A phenylalanine flanked by isoleucines, a methionine and a valine marks the binding site on the target, a carrier domain-containing protein from Rhodospirillales. Polar and charged residues border this greasy helical patch.

Target sequence: MENKKSVIPALIEFFHEELGVESAALAVDRSLFKSGLLQSIDFIMTVAFLEEEFVVSIPSEMREADKMDTIAQIAELIGALKP

Starting minibinder, 94 residues: QRRRVRFAEEVLAKAERDLREFDDRYGDDPDLTRRQLRYLQRVIATLERFVEDAERESARRGRDDDEELERLLRLLREAKRIADKAERARRRRQ

Folding the sequences together gives this model.
Amino acid sequence: MENKKSVIPALIEFFHEELGVESAALAVDRSLFKSGLLQSIDFIMTVAFLEEEFVVSIPSEMREADKMDTIAQIAELIGALKP
Amino acid sequence: QRRRVRFAEEVLAKAERDLREFDDRYGDDPDLTRRQLRYLQRVIATLERFVEDAERESARRGRDDDEELERLLRLLREAKRIADKAERARRRRQ
């Protein structure tokens, strides 16, 4: 069940509910971290959420804001890590 | 290939600055919404988990000078200090 959940809706819900970001600010291709919409603390929180929610282990070289700076980039990464 | 619990040094360094900026803004406004305090509490819980993972990995590998662990510990201490300060300020307003 959890492994079949779509990444994009889950991320939007997490950003809104847990990090307090307005849904209107969450376009799929919008810069999250480079733009300052989210802080580096929020990035750390996001990595934790993704690993728990989708039961994946994000490689350390991909735990950089430049590699995970949009919802679309994150969804692609998580999709590649799922079995 | 191996996966590790590790953040780029740049991410951790900026997170320390982000917490200091949060603290500076926060110190002039003793009112906190429940949402902002809950956010700090979740930051603390998340950092505690990463510290525990890093400690376990360091012990398993036999390493004792882990820059990531040291930075995670510093972040955790700062987040706790800010949360304690916020809780005291909130109680005075009630």

All structures and binding changes here are computed, and none has been checked by experiment. Replacements are always in the binder, and the starting design is the first running best.

## Mutant 1

Problem. Val11 rests against target Phe43 and Ile44; Asp53 makes no steady contact. Does V11I/D53E bind more tightly or more loosely than the running best?

Solution. Far more loosely, by prediction, with no reliable pose. Isoleucine's extra carbon may crowd a snug contact, though neither replacement is tested alone.

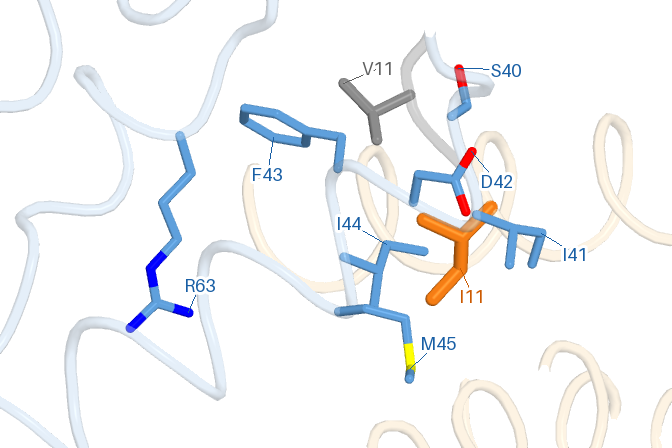
V11I overlaid on the earlier pose near target Phe43 and Ile44, with the old side chain gray, the new orange and target residues blue. Each close-up shows one of several predicted models, with close polar atoms joined by dashes; the text goes by what most predictions agree on, which may be fewer bonds.

## Mutant 2

Problem. V11I/F22Y pairs the same Val11 replacement with one at Phe22, off the interface in helix 1. Pick the word for its binding: stronger or weaker?

Solution. Much weaker in the model, again without a dependable pose. Suspicion falls on the shared isoleucine.

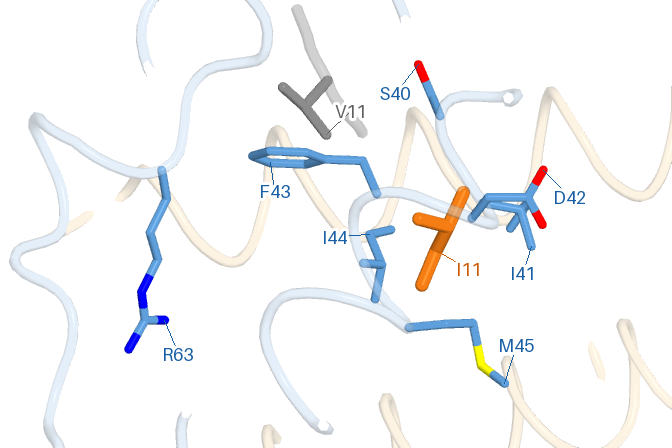
V11I overlaid on the earlier pose, beside target Phe43 and Ile44.

## Mutant 3

Problem. Neither Phe22 nor Leu75, in helix 3, steadily touches the target. Is F22Y/L75I a stronger or weaker binder?

Solution. Predicted to be far weaker, with no settled pose. Contacts don't explain this. The binder's own packing may suffer, which also makes F22Y a suspect in the previous mutant.

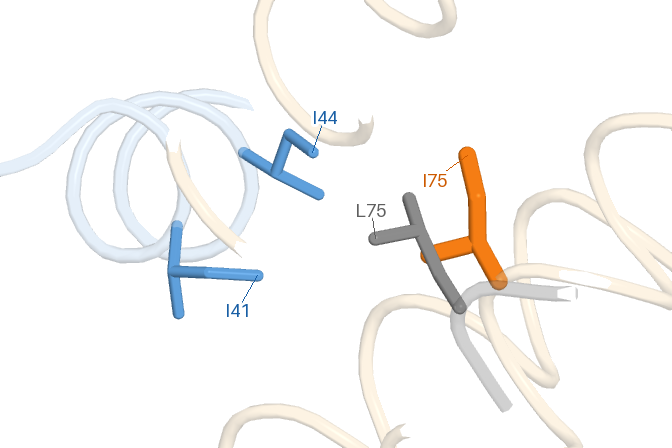
L75I on the earlier pose, with target Ile41 and Ile44.

## Mutant 4

Problem. Lys14 meets target Ser40, while Phe50 covers target Ile44 and Ala48. What is the effect of K14R/F50I on binding?

Solution. Strongly negative, as computed, and no convincing complex forms. Isoleucine may cover the greasy patch less well than the ring, but arginine could share the blame.

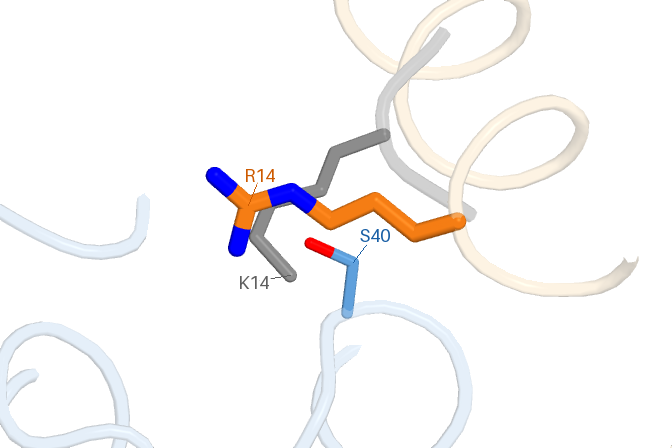
K14R on the earlier pose, with target Ser40.

## Mutant 5

Problem. Arg6, in the opening loop, grazes target Ser60 and Arg63; Thr46, in helix 2, touches target Met45. Would you keep R6L/T46L or drop it?

Solution. Drop it; predicted binding suffers badly, and the pose is uncertain. Leucine may be too bulky at position 46.

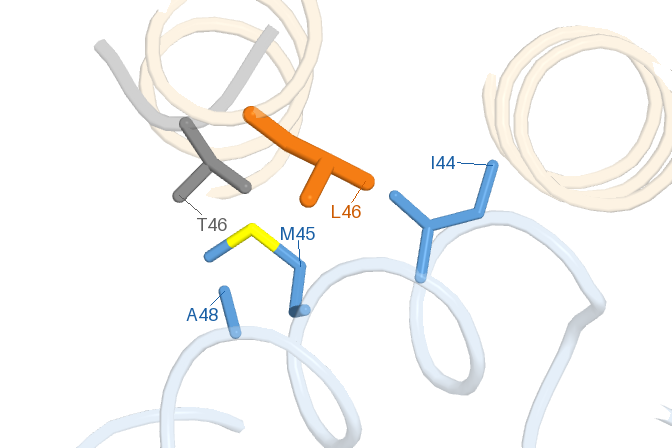
T46L on the earlier pose, with target Ile44, Met45 and Ala48.

## Mutant 6

Problem. Ala8, in the loop, brushes target Arg63; Arg38, in helix 2, has no steady partner. Does A8Y/R38H bind more tightly or more loosely?

Solution. Much more loosely in the model, with no clear placement. Such sparse contacts leave the cause unexplained.

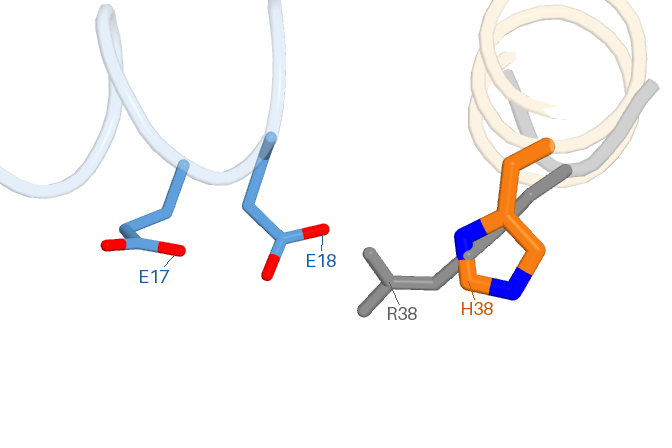
R38H on the earlier pose, with target Glu17 and Glu18.

## Mutant 7

Problem. In the loop, Arg3 skims target Ser57 and Pro59, while Phe7 nestles among target Phe43, Ile44, Val47 and Arg63. Pick the word for R3H/F7L: stronger or weaker?

Solution. Weaker, by prediction. His3 just reaches target Pro59, and Leu7 retains target Ile44 and Arg63 but loses Phe43 and Val47. Asp18 gains target Ile41 and Thr46 gains target Ala48, apparently too little to offset the ring's lost coverage.

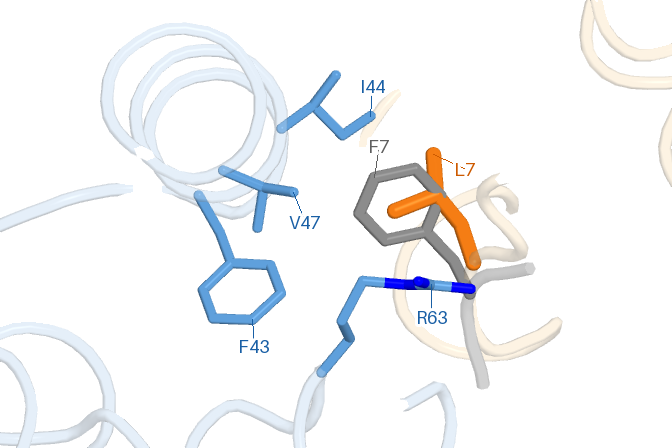
F7L with target Phe43, Ile44, Val47 and Arg63.

## Mutant 8

Problem. Tyr39, in helix 2, lies against target Leu19 and hydrogen-bonds to target Asp42; Arg6 grazes target Ser60 and Arg63. Is R6L/Y39A a stronger or weaker binder?

Solution. Far weaker, as modelled, with no trustworthy pose. Alanine offers neither ring nor hydroxyl, a likely cost, although R6L has appeared in a loss before.

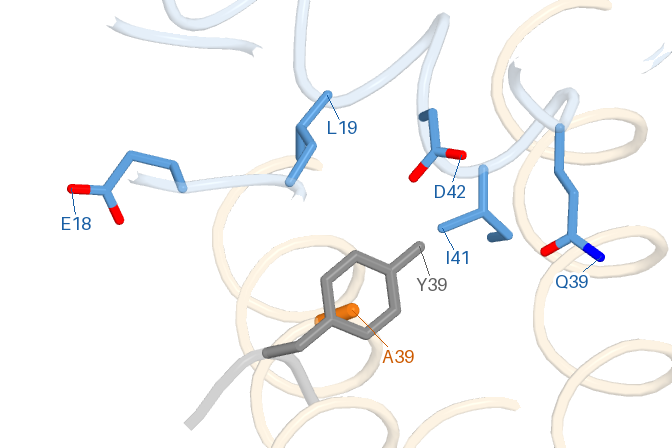
Y39A on the earlier pose, with target Leu19 and Asp42.

## Mutant 9

Problem. Asp18, in helix 1, touches target Gln39 and hydrogen-bonds to the backbone of target Ser40; Arg3 skims target Ser57 and Pro59. What is the effect of R3Q/D18I?

Solution. Sharply negative for predicted binding, leaving the pose unresolved. Isoleucine's side chain cannot form that hydrogen bond, which may be why.

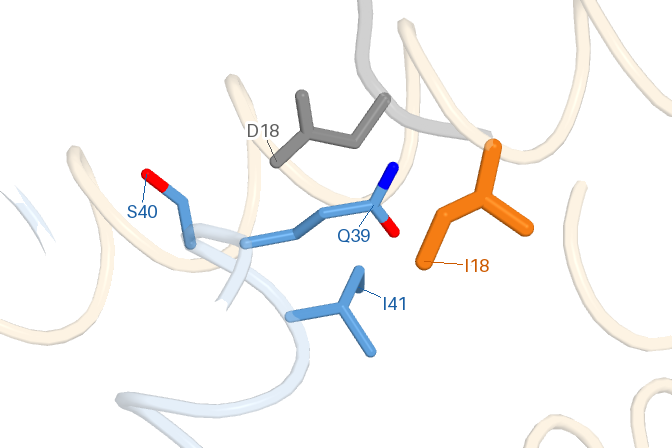
D18I on the earlier pose, with target Gln39 and Ser40.

## Mutant 10

Problem. On helix 2, Arg35 hydrogen-bonds to the backbone of target His16, and Arg49 forms a salt bridge with target Glu52. Keep R35S/R49N or drop it?

Solution. Drop it; computed binding falls steeply, and no firm pose emerges. Short, neutral side chains probably cannot stand in for arginines on this acidic target.

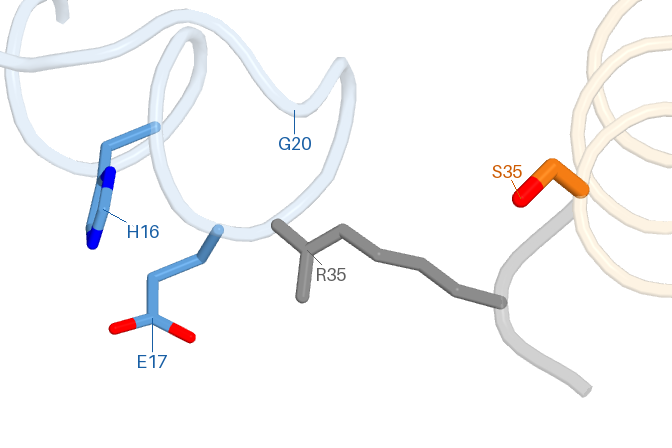
R35S on the earlier pose, with target His16, Glu17 and Gly20.

## Mutant 11

Problem. Arg4, in the loop, lightly touches target Ser60, and Arg49 pairs with target Glu52. Does R4H/R49V bind more tightly or more loosely?

Solution. Far more loosely, the prediction says, with no reliable placement. Both mutants lacking Arg49 fare badly, suggesting that its salt bridge helps here.

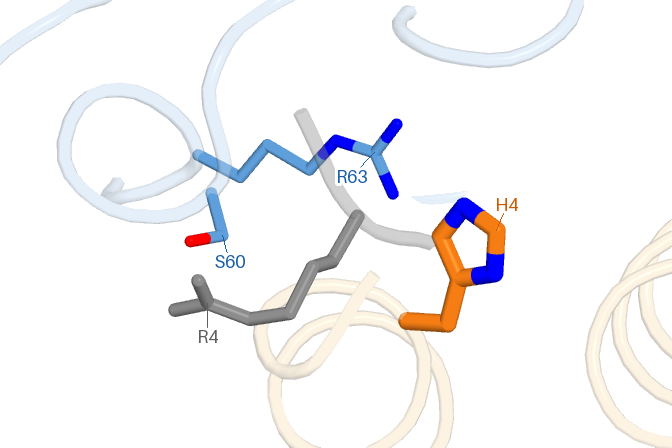
R4H on the earlier pose, with target Ser60 and Arg63.

## Mutant 12

Problem. Ala15 sits against target Ser40 and Ile41, a turn from Asp18 and its bond to the target backbone. Pick the word for A15L/D18V: stronger or weaker?

Solution. Much weaker, as computed, and the pose is doubtful. Leucine may crowd a close approach, while valine forfeits the hydrogen bond.

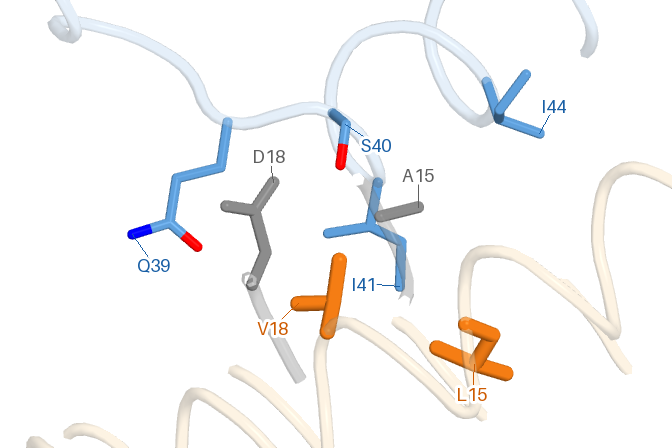
A15L/D18V with target Gln39, Ser40, Ile41 and Ile44.

## Mutant 13

Problem. Leu19, in helix 1, touches target Ile41; Arg42, in helix 2, forms a salt bridge with target Glu18. Is L19I/R42A a stronger or weaker binder?

Solution. Far weaker by prediction, without a credible pose. Losing the charge pair is a plausible cause, though the branching of isoleucine may contribute.

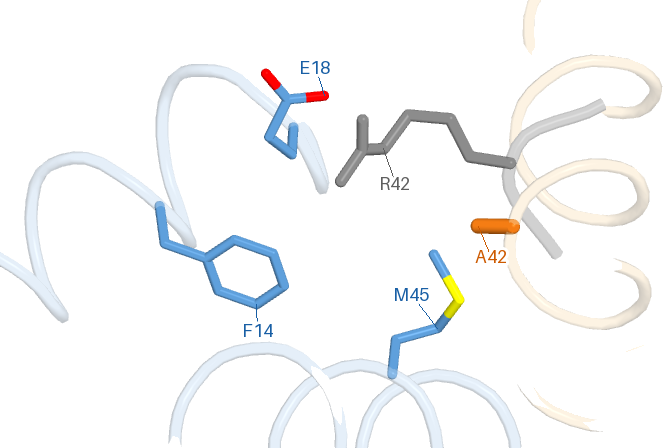
R42A on the earlier pose, with target Phe14, Glu18 and Met45.

## Mutant 14

Problem. Phe7 covers the patch around target Phe43, and Arg42 pairs with target Glu18. What is the effect of F7G/R42H?

Solution. Heavily negative in the model, which finds no dependable complex. Glycine removes the ring and histidine is short and mostly neutral, so both anchors probably suffer.

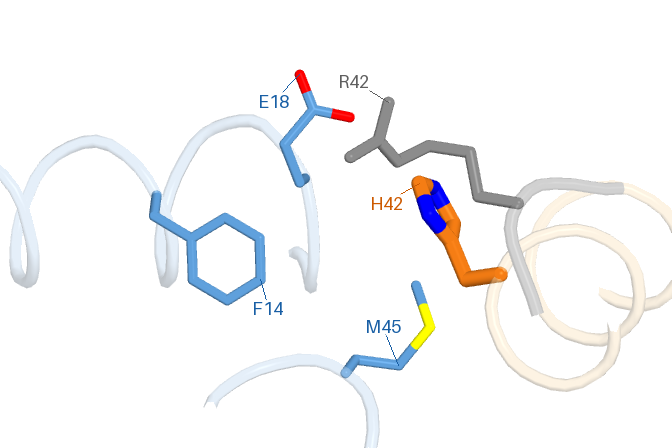
R42H on the earlier pose, with target Phe14, Glu18 and Met45.

## Mutant 15

Problem. Val5, in the loop, brushes target Arg63, and Thr46 touches target Met45. Keep V5P/T46L or drop it?

Solution. Drop it; predicted binding suffers greatly. Leu46 reaches target Ile44, Met45 and Ala48, but Pro5 has no steady contact, Ala15 leaves target Ser40, and Arg42 loses its salt bridge to target Glu18. Added bulk or a stiffer loop may shift the binder, so that local gains cost more elsewhere.

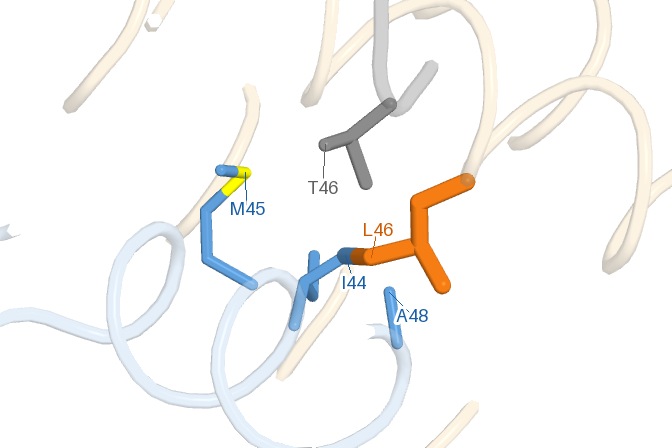
T46L with target Ile44, Met45 and Ala48.

## Mutant 16

Problem. Neither Tyr26, in helix 1, nor Ala79, in helix 3, steadily touches the target. Does Y26M/A79F bind more tightly or more loosely?

Solution. More tightly, by prediction, and both replacements enter the running best. Met26 stays off the interface, while Phe79 reaches target Ile41. Ala15 loses its packing with target Ser40 and Ile41, as does Asp18 with target Gln39. Covering the isoleucine with a ring likely outweighs this, though Met26 may help indirectly.

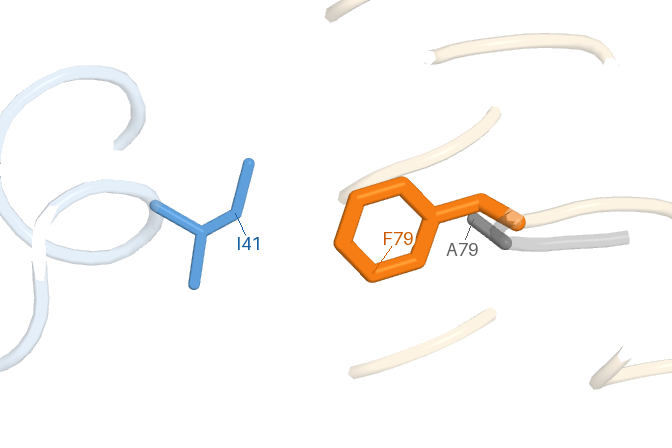
A79F with target Ile41.

## Mutant 17

Problem. Asp18 now only grazes target Gln39 and Ser40; Ala13, also in helix 1, has no steady contact. Pick the word for A13G/D18Q: stronger or weaker?

Solution. Stronger in the model, and both replacements join the running best. Gln18 lies against target Gln39 and hydrogen-bonds to it and to the backbone of target Ser40. Val5 settles against target Arg63, while Gly13 stays off the interface. Glutamine's longer reach probably restores the polar link, though its effect is not separated from glycine's.

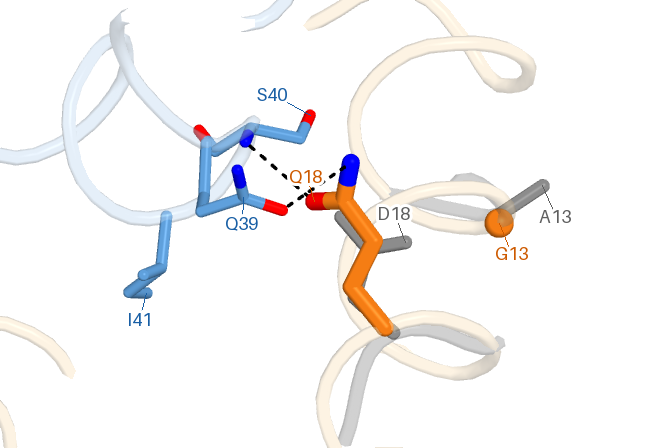
A13G/D18Q with target Gln39, Ser40 and Ile41.

## Mutant 18

Problem. Val11 touches target Phe43 and Ile44, and its backbone hydrogen-bonds to target Ser40; Thr46 meets target Met45. Is V11M/T46F a stronger or weaker binder than the running best?

Solution. Far weaker, as predicted, with no secure pose. Crowding is likely, since every enlargement tried at either position accompanies a large loss.

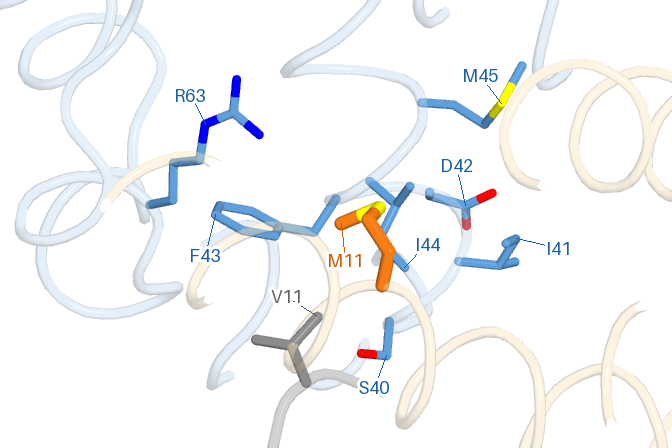
V11M on the earlier pose, with target Ser40, Phe43 and Ile44.

## Mutant 19

Problem. Gln18 bonds to target Gln39 and Ser40; Tyr39 touches target Leu19 and Met45 and bonds to target Asp42. What is the effect of Q18F/Y39D?

Solution. Strongly negative for computed binding, with the pose uncertain. Phenylalanine cannot supply glutamine's hydrogen bonds, and aspartate probably repels target Asp42.

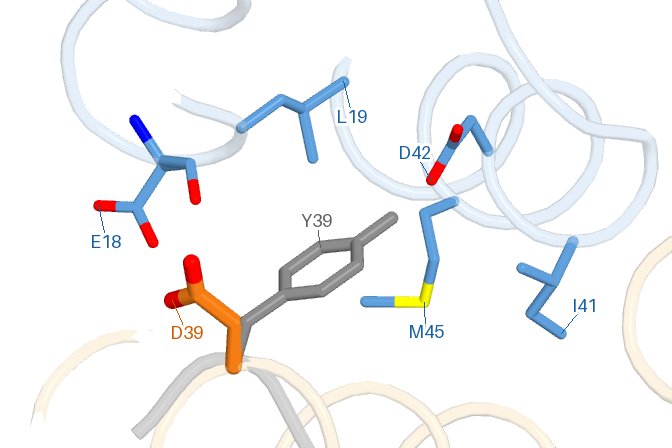
Y39D on the earlier pose, with target Leu19, Asp42 and Met45.

## What the target wants

The overall best is A13G/D18Q/Y26M/A79F, predicted to bind far better than the start, with a confidently modelled interface.

Final sequence: QRRRVRFAEEVLGKAERQLREFDDRMGDDPDLTRRQLRYLQRVIATLERFVEDAERESARRGRDDDEELERLLRLLREFKRIADKAERARRRRQ

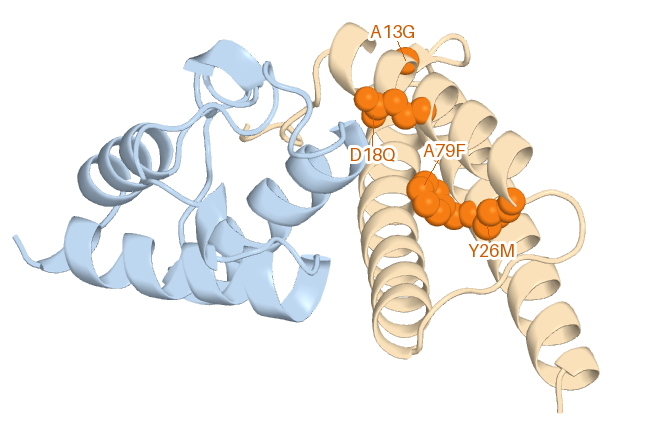
The final complex, target pale blue and binder pale orange, with side chains that differ from the start as orange spheres.

The predictions favor hydrophobic cover for the target's greasy helix: binder Phe7 over target Phe43, Ile44 and Val47, binder Phe50 on target Ile44, and binder Phe79 on target Ile41. Between these rings, they favor the binder's compact Val11, Ala15 and Thr46, alongside its untested Val43.

At the rim, they favor matched polar groups: binder Gln18 for target Gln39 and Ser40, binder Tyr39 for target Asp42, and binder Arg42 for target Glu18. Binder Arg49 may be worth keeping, although its salt bridge is absent from the final interface.

They disfavor extra bulk at binder positions 11, 15 and 46, hydrophobic residues at 18, loss of the rings at 7, 39 and 50, and removal of the arginines facing the target. Because replacements come in pairs, each single-position preference remains an inference.